Biochemist: The target is a DUF1036 domain-containing protein from an unclassified Mesorhizobium: MWVAGENAKRRSCPSMECGIVGMLFYRETVIVYETDHEWSRITGYSNAGCYKGESTFVESGRNDCSKENGISNGKFAEWVRSDFLAPAKPPYEPEIEG

The starting antibody Fv, numbered sequentially along each chain, is: VH: EVQLQQSGAELVRPGALVKLSCKASGFTLSSSYLHWVKQRPEQGLELIGWILARRGKTIYDPKFQDKASITADTSSNTAYLQLSSLTSEDTAVYYCAREQDGSLAYWGQGTTLTVSS VL: DIKMTQSPSSMSASLGESVTITCKASRDILKTLSWYQQKPWKSPKTLIYYSDYLADGVPSRFSGSGSGQDYSLTISSLESDDTATYYCLQDARNPYTFGSGTKLELK

Co-folded model of the target and the binder:
């Protein structure tokens, strides 16, 4: 799957309330492992960087190492809204057509 | 309670430099996407850019790339917008805003900048 | 930059009517569109995010819809408090771009 936007947030769980780990680059490729309604999981489950009950990998939003934030046994996966993913390569550059 | 408190109005001459501030309370500024927005009189809203200080990341609209500098001081929980080489085109209200949950959910009260000769 | 074409630029409507404001993006913005209300001398306030999600504390007479390039905000049962300027914002791509605004006045 191809990323079709620049500000696709990678989140610790499939919800707008989950912590933000980072963003995806326009036209990069990701593997979709599963979907949950409007969300696609794009990674396996790996170390969430927990230290004193908080994830050091979460860069914005809630960062607690709890199941409510998608972190179980110190691990999470990364989720993105499925709307940002496309099966075909997006245009080289977003240009306004006159 | 989340609040963004902006610095007071500025009256400056063309060619000068100004630094506007935005002090956050009720949240940690460095772990938030903090935006600066310009609104000229009788005109709409324009995004200048945003900062995520925790990662040292700053993004600008290209038309402001050589005009604006966005910084943050994590110890004072304060963001700054520096504008250089001021012209009458820079006369506007400037807002800071915190992005949350897919929108610019919290806004400062705005700072009026007047550039006059 | 993604150009956001917002229509109409201004409008008048009567209490109790429904009105619809539109934003058209120059490219697919993947439902990453939010709507704001701004009253004179005030900061903008979020109404809708991700095309059709109602922000907390916003009355249910506000609703959003759209996908791809075409988005709308509908205000049903207009109240006098709805006199304001309305803006859309896309954040699918940098830079984030606002629509030009719609000034709503009640007759």
């Amino acid at each position: 799957m191809w990323v079709a936007g620049e500000n696709a947030k990678r989140r610790s769980c499939p919800s707008m309330e989950c912590g933000i780990v980072g963003m995806l680059f326009y036209r990069e490729t990701v593997i979709v492992y599963e979907t949950d309604h409007e969300w696609s999981r794009i990674t396996g489950y790996s170390n969430a960087g927990c230290y004193k009950g908080e994830s050091t990998f979460v860069e914005s939003g809630r960062n607690d190492c709890s199941k409510e934030n998608g972190i179980s046994n110190g691990k999470f996966a990364e989720w993105v809204r499925s709307d940002f993913l496309a099966p075909a390569k997006p245009p080289y550059e977003p240009e306004i057509e006159g | 309670e989340v609040q963004l408190q902006q610095s007071g109005a500025e009256l400056v001459r063309p060619g000068a430099l100004v630094k506007l501030s935005c002090k956050a309370s009720g949240f940690t500024l460095s772990s938030s996407y903090l935006h600066w927005v310009k609104q000229r009189p009788e005109q709409g809203l324009e995004l200048i850019g945003w900062i995520l200080a925790r990662r040292g990341k700053t993004i600008y609209d290209p038309k402001f790339q050589d005009k604006a500098s966005i910084t943050a001081d994590t110890s004072s929980n304060t963001a700054y917008l520096q504008l250089s080489s001021l012209t009458s085109e820079d006369t506007a209200v400037y807002y800071c805003a915190r992005e949350q949950d897919g929108s610019l959910a919290y806004w400062g009260q705005g700072t009026t900048l007047t550039v006059s000769s | 930059d993604i150009k956001m074409t917002q229509s109409p630029s201004s409008m008048s409507a009567s209490l109790g009517e429904s009105v619809t404001i539109t934003c058209k993006a120059s490219r697919d913005i993947l439902k990453t569109l939010s709507w704001y209300q701004q009253k004179p001398w005030k900061s903008p306030k979020t109404l809708i995010y991700y095309s059709d999600y109602l922000a907390d504390g916003v009355p249910s007479r506000f609703s959003g819809s759209g996908s791809g390039q075409d988005y709308s905000l509908t205000i049903s049962s207009l109240e006098s408090d709805d006199t304001a300027t309305y803006y859309c914002l896309q954040d699918a791509r940098n830079p984030y771009t606002f629509g030009s605004g719609t000034k709503l006045e009640l007759k």

Structural biologist: All structures and binding outcomes here are computed, not measured.

Biochemist: The first round is heavy R54P + light R27K. Heavy R54 hydrogen-bonds to the target's V58 backbone and rests against its E59; light R27 grazes target residues E93 to I96. What happens to affinity?

Structural biologist: Predicted affinity drops sharply, and no reliable complex emerges. Proline cannot make arginine's hydrogen bond and may distort the loop, but either substitution could be responsible.

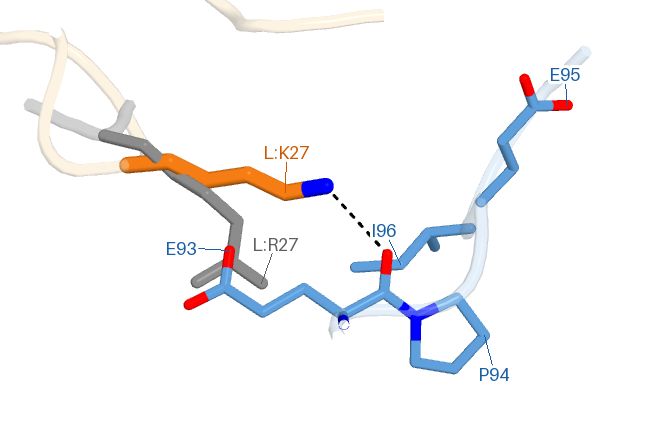
Light R27K near target E93, P94, E95 and I96, with the old side chain gray, the new one orange and target residues blue. These views use one predicted model apiece and draw its polar contacts as dashes; only those that persist from model to model count as bonds in the text.

Biochemist: Next is heavy Y33W + light N94E. Heavy Y33 contacts target K9, I20, M23 and S60 and hydrogen-bonds to E59. Light N94 hydrogen-bonds to target N7 and, through its backbone, E6. How does binding respond?

Structural biologist: It probably deteriorates badly, and the pose is uncertain. Tryptophan may fit poorly, or glutamate may be repelled by target E6.

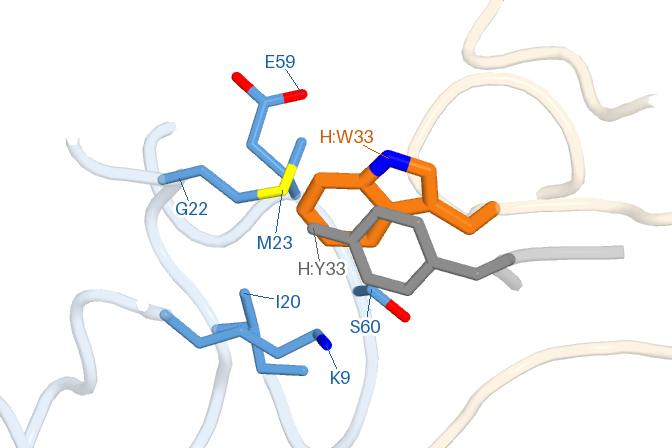
Heavy Y33W among target K9, I20, M23, E59 and S60.

Biochemist: Light L30 lies against target A4 and F84, and the light D91 backbone hydrogen-bonds to target N7. Does light L30S + D91N at least match the parent?

Structural biologist: No, it is predicted to fall far short, with no dependable pose. Serine may give up hydrophobic packing, though its effect cannot be separated from the lost charge at light 91.

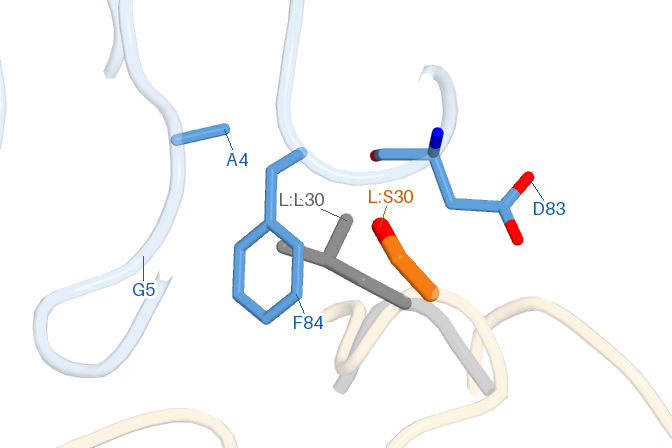
Light L30S, laid onto the parent's pose, near target A4, G5, D83 and F84.

Biochemist: Heavy W50 sits against target M23, and light R27 skims target E93 to I96. What does heavy W50T + light R27K do to affinity?

Structural biologist: It greatly lowers it in the prediction, leaving the pose unresolved. Threonine probably cannot cover methionine as a broad ring does, but light R27K could also contribute.

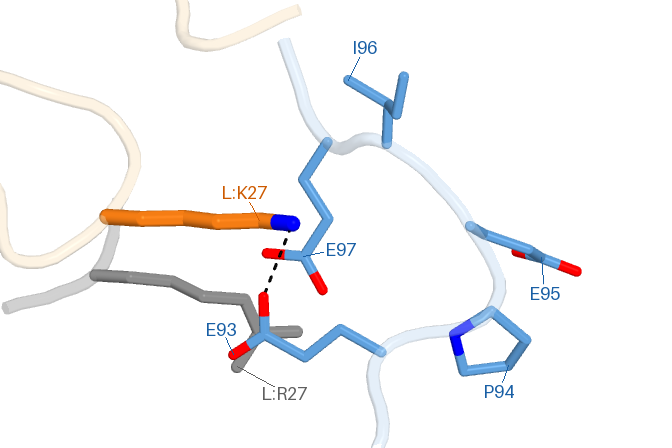
Light R27K beside target E93 to E97.

Biochemist: Light A92 makes a backbone-to-backbone hydrogen bond with target E6. What happens with light A92L alone?

Structural biologist: Binding probably weakens greatly, and no convincing pose is found. Where the backbones approach so closely, a larger side chain may be hard to accommodate.

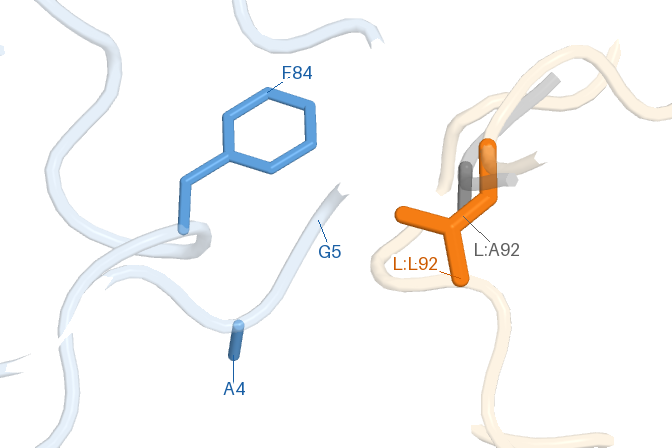
Light A92L near target A4, G5 and F84.

Biochemist: Heavy D101 only brushes target M16 and E17. Is heavy D101F at least as good as the parent?

Structural biologist: Yes, it is predicted to be about equal. The ring settles against target E17, apparently to little benefit, so the parent stays.

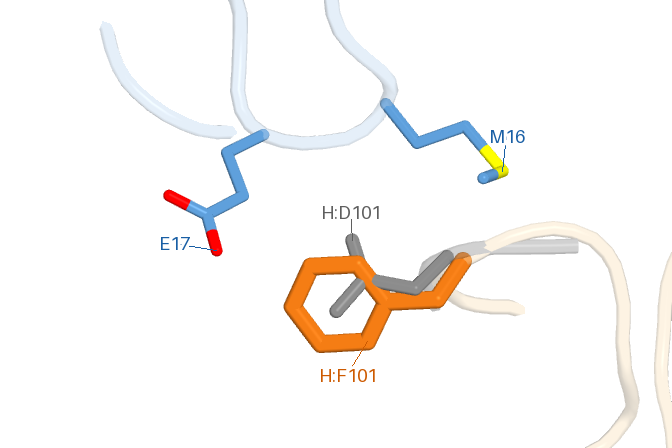
Heavy D101F beside target M16 and E17.

Biochemist: Light L30T + N94Q changes the leucine against target A4 and F84 and the asparagine bonded to target E6 and N7. What about affinity?

Structural biologist: Computed affinity falls steeply, with no trustworthy pose. Threonine may be too short for that packing, or glutamine too long for the bond to target N7.

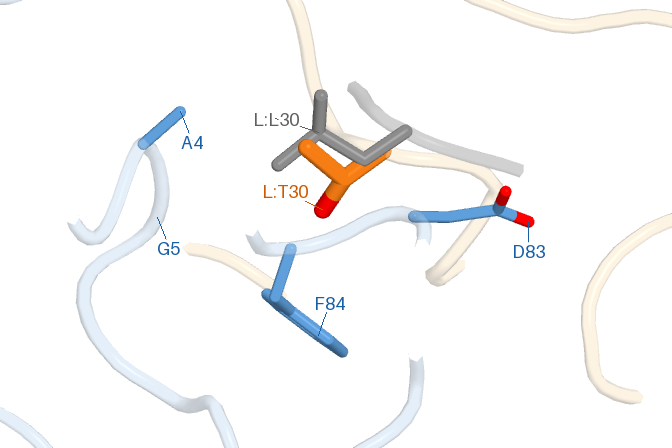
Light L30T near target A4, G5, D83 and F84.

Biochemist: And binding with only light L30Y, at that same contact with target A4 and F84?

Structural biologist: It probably deteriorates severely, again without a clear pose. With the serine and threonine variants, this suggests a site suited to leucine's shape and hydrophobicity.

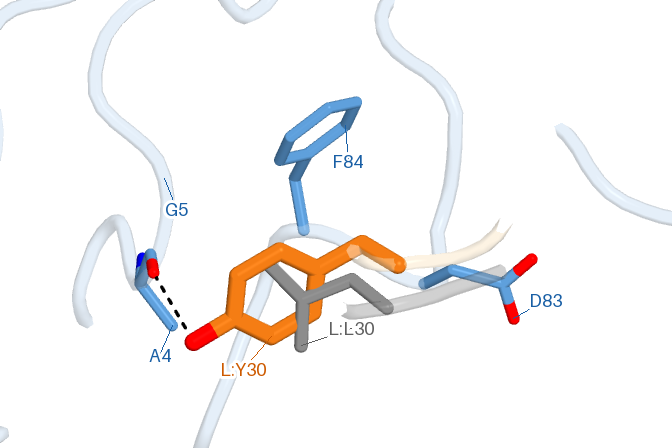
Light L30Y near target A4, G5, D83 and F84.

Biochemist: Light Y50 leans on target M16 and R81, while light N94 bonds to target E6 and N7. Does light Y50R + N94L keep up with the parent?

Structural biologist: No, it is predicted to trail far behind, and its placement is uncertain. Arginine might repel target R81, and leucine lacks the amide that bonds to target N7.

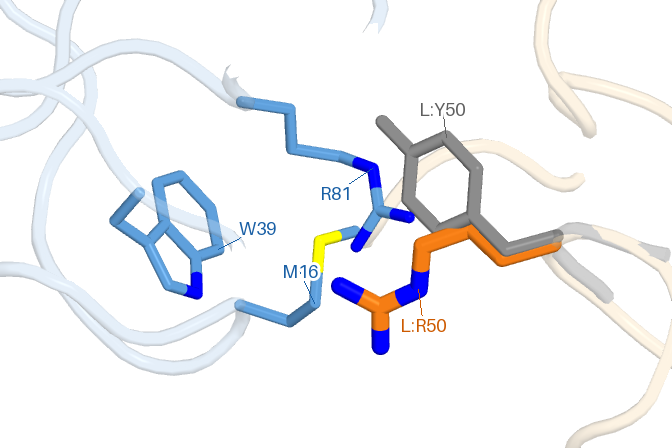
Light Y50R, laid onto the parent's pose, near target M16, W39 and R81.

Biochemist: Light R93 lies against target E6 and Y26 and hydrogen-bonds to the latter. What does light R93Y do to affinity?

Structural biologist: It raises predicted affinity, making this the new parent. Tyrosine covers target G5, E6 and Y26 and hydrogen-bonds to the A4 backbone, while light R27 picks up a bond to target Y26. A flat ring probably suits that surface better.

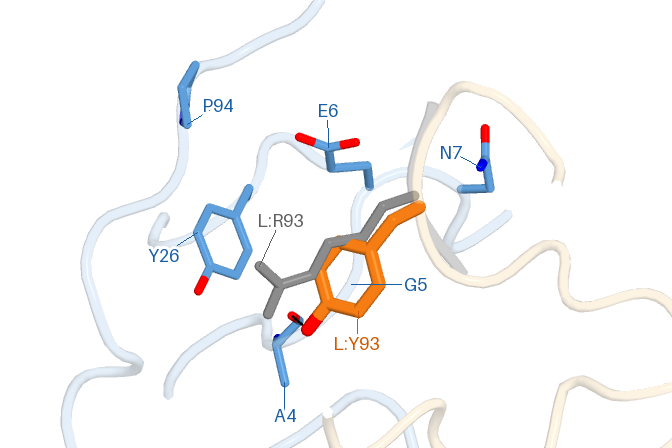
Light R93Y among target A4, G5, E6, N7, Y26 and P94.

Biochemist: What happens to binding with heavy D101I, where the aspartate grazes target M16 and E17?

Structural biologist: It probably stays level, and the parent is unchanged. Isoleucine hardly reaches those residues either, so this position seems peripheral.

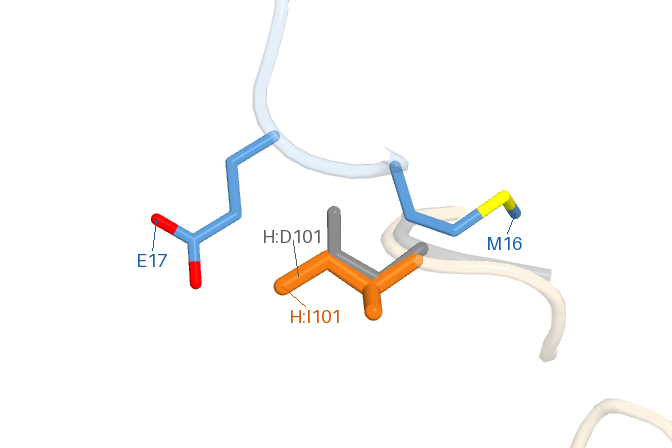
Heavy D101I beside target M16 and E17.

Biochemist: Heavy L52 rests on target E59, and light R27 now bonds to target Y26. Does heavy L52F + light R27W measure up to the parent?

Structural biologist: Yes, it is predicted to surpass it, and both substitutions carry forward. Phenylalanine spans target E59 and S60, and tryptophan lies against target P91, P94 and I96. Heavy R54 shifts its backbone partner from target V58 to E59, and heavy Y33 loses its bond to target E59. Aromatic rings pack well on prolines, which may help, but neither substitution is isolated.

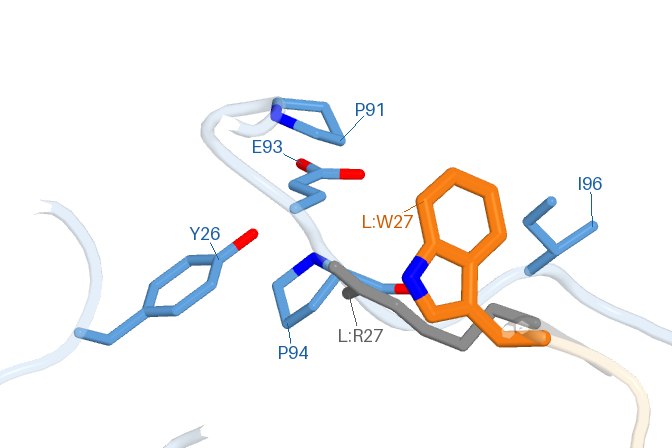
Light R27W near target Y26, P91, E93, P94 and I96.

Biochemist: Heavy Y33 now contacts target K9 and M23. Light Y93 covers target A4, G5, E6, Y26 and P94 and bonds to the A4 backbone. How does heavy Y33F + light Y93L affect affinity?

Structural biologist: Modelled affinity falls. Phenylalanine keeps the contacts at heavy 33, but leucine reaches only target G5 and E6. That shrunken footprint is the likelier cause, though the missing heavy-chain hydroxyl could matter too.

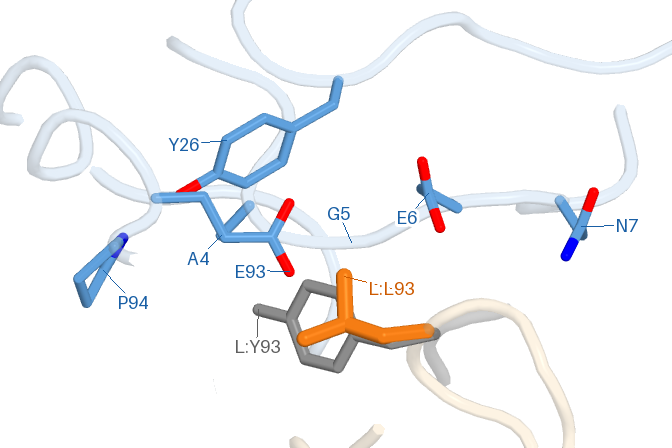
Light Y93L among target A4, G5, E6, N7, Y26 and P94.

Biochemist: In this parent, light Y50 packs against and hydrogen-bonds to target R81 and D83, and light Y96 skims target N7 and K9. What happens with light Y50V + Y96K?

Structural biologist: Binding probably improves, and this becomes the parent. Valine touches target M16, while lysine just brushes N7. The light L30 backbone and light T32 gain hydrogen bonds to target R81, and light A92 adds a backbone bond with target N7. Removing bulk may let the loops settle closer, though the credit belongs to the pair.

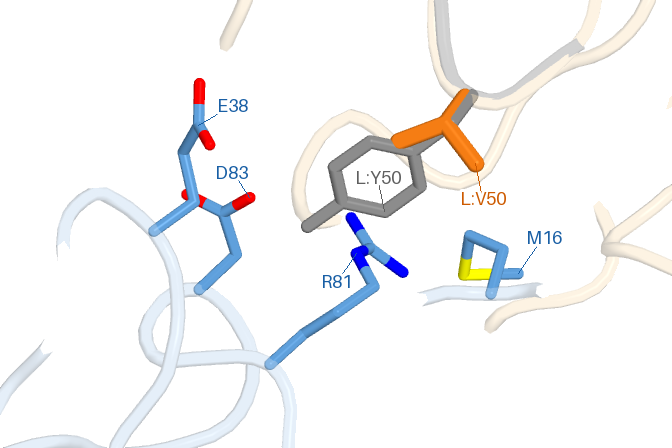
Light Y50V near target M16, E38, R81 and D83.

Biochemist: Heavy Y33 now rests on target K9. Does heavy Y33T clear the parent's bar?

Structural biologist: No, it is predicted to miss by a wide margin. Threonine hydrogen-bonds to target S60 but leaves K9. Nearby contacts rearrange, and light K31 loses target D83. The new bonds apparently cannot replace a ring lying along the lysine.

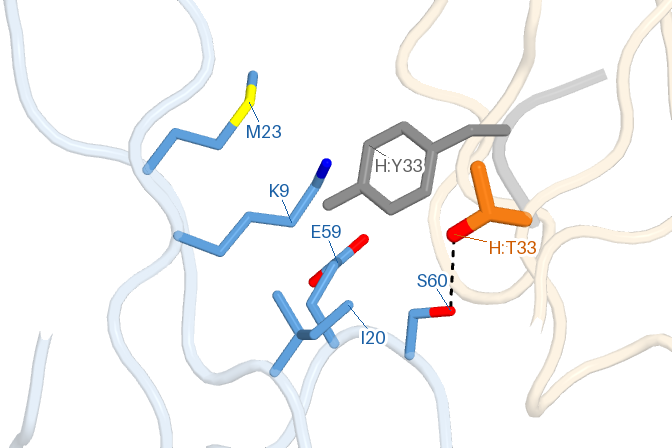
Heavy Y33T among target K9, I20, M23, E59 and S60.

Biochemist: The heavy S31 backbone bonds to target S60, and heavy Y33 lies on target K9. What does heavy S31N + Y33D do to affinity?

Structural biologist: It lowers predicted affinity greatly. Aspartate forms a salt bridge with target K9, and asparagine keeps the S60 bond and adds a backbone bond with target G61. Heavy R54 switches back from target E59 to V58. As with threonine, polar contacts seem a poor trade for the ring, although heavy S31N may share the blame.

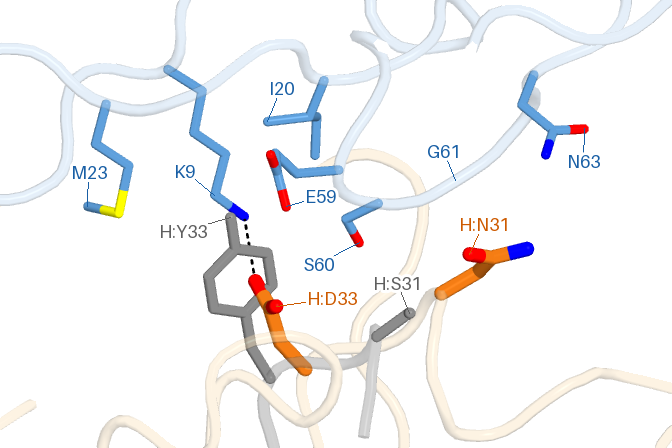
Heavy S31N + Y33D near target K9, M23, E59, S60 and G61.

Biochemist: Heavy R54 rests on target E59 and bonds to its backbone; light A92 pairs with the backbone of target E6 and N7. How does binding fare with heavy R54Y + light A92L?

Structural biologist: It probably worsens a great deal. Tyrosine still touches target E59 but loses the hydrogen bond. Leucine keeps the backbone pairing and contacts target G5 and F84, yet light K31, T32 and Y93 lose packing on target D83, F84 and A4, respectively. Leucine may crowd its neighbours, consistent with its earlier result alone.

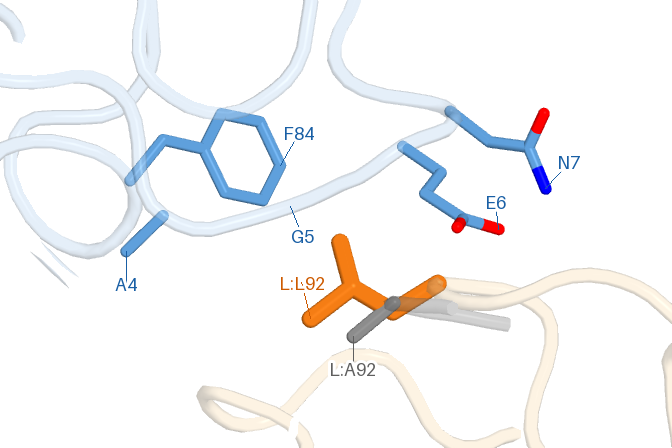
Light A92L among target A4, G5, E6, N7 and F84.

Biochemist: Light Y93 bonds to the target's A4 backbone and covers its A4, G5, E6, Y26 and P94. Is light Y93F at least as good as the parent?

Structural biologist: Yes, it is predicted to roughly match it, so the parent stays. Phenylalanine loses target A4 but keeps the rest, and heavy D101 gains contact with target E17. The ring seems to matter more than the hydroxyl.

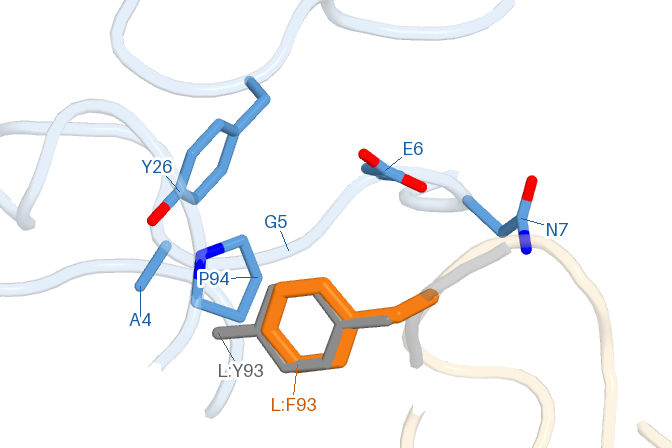
Light Y93F among target A4, G5, E6, N7, Y26 and P94.

Biochemist: Which design is best overall?

Structural biologist: The one carrying heavy L52F and light R27W + Y50V + R93Y + Y96K. It has a confidently modelled interface and is predicted to bind far better than the start: VH: EVQLQQSGAELVRPGALVKLSCKASGFTLSSSYLHWVKQRPEQGLELIGWIFARRGKTIYDPKFQDKASITADTSSNTAYLQLSSLTSEDTAVYYCAREQDGSLAYWGQGTTLTVSS VL: DIKMTQSPSSMSASLGESVTITCKASWDILKTLSWYQQKPWKSPKTLIYVSDYLADGVPSRFSGSGSGQDYSLTISSLESDDTATYYCLQDAYNPKTFGSGTKLELK

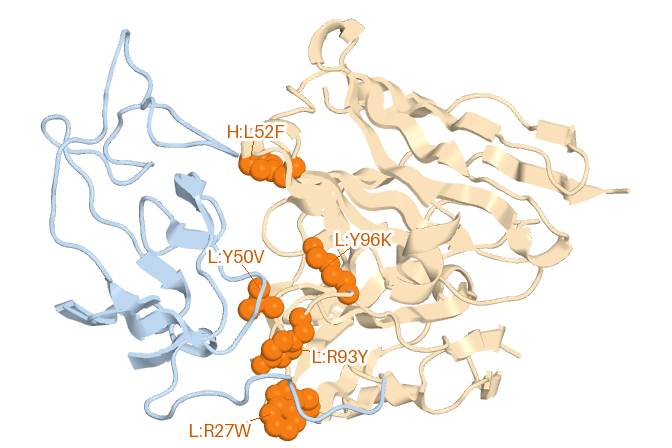
The final complex, with the target pale blue, the binder pale orange and side chains that differ from the start as orange spheres.

Biochemist: What does this target want from a binder?

Structural biologist: The predictions favor light 91 to 94 hydrogen-bonding to the target's E6 and N7, largely through backbone, with a small alanine at light 92 and an aromatic ring at light 93 over target G5, E6, Y26 and P94. They favor leucine at light 30 against target A4 and F84, and tyrosine at heavy 33 along target K9.

Tryptophan at light 27 by the target's prolines, phenylalanine at heavy 52, valine at light 50 and lysine at light 96 are supported only in pairs. Light N94, heavy W50 on target M23 and heavy R54 on target E59 look worth keeping, though none is changed alone. Salt bridges from heavy R55 to target E59 and heavy E99 to target K9 persist but are untested, while heavy 101 seems tolerant.

The predictions argue against leucine at light 92, tyrosine at light 30, and trading the ring at heavy 33 for a small polar residue, even one that makes new bonds.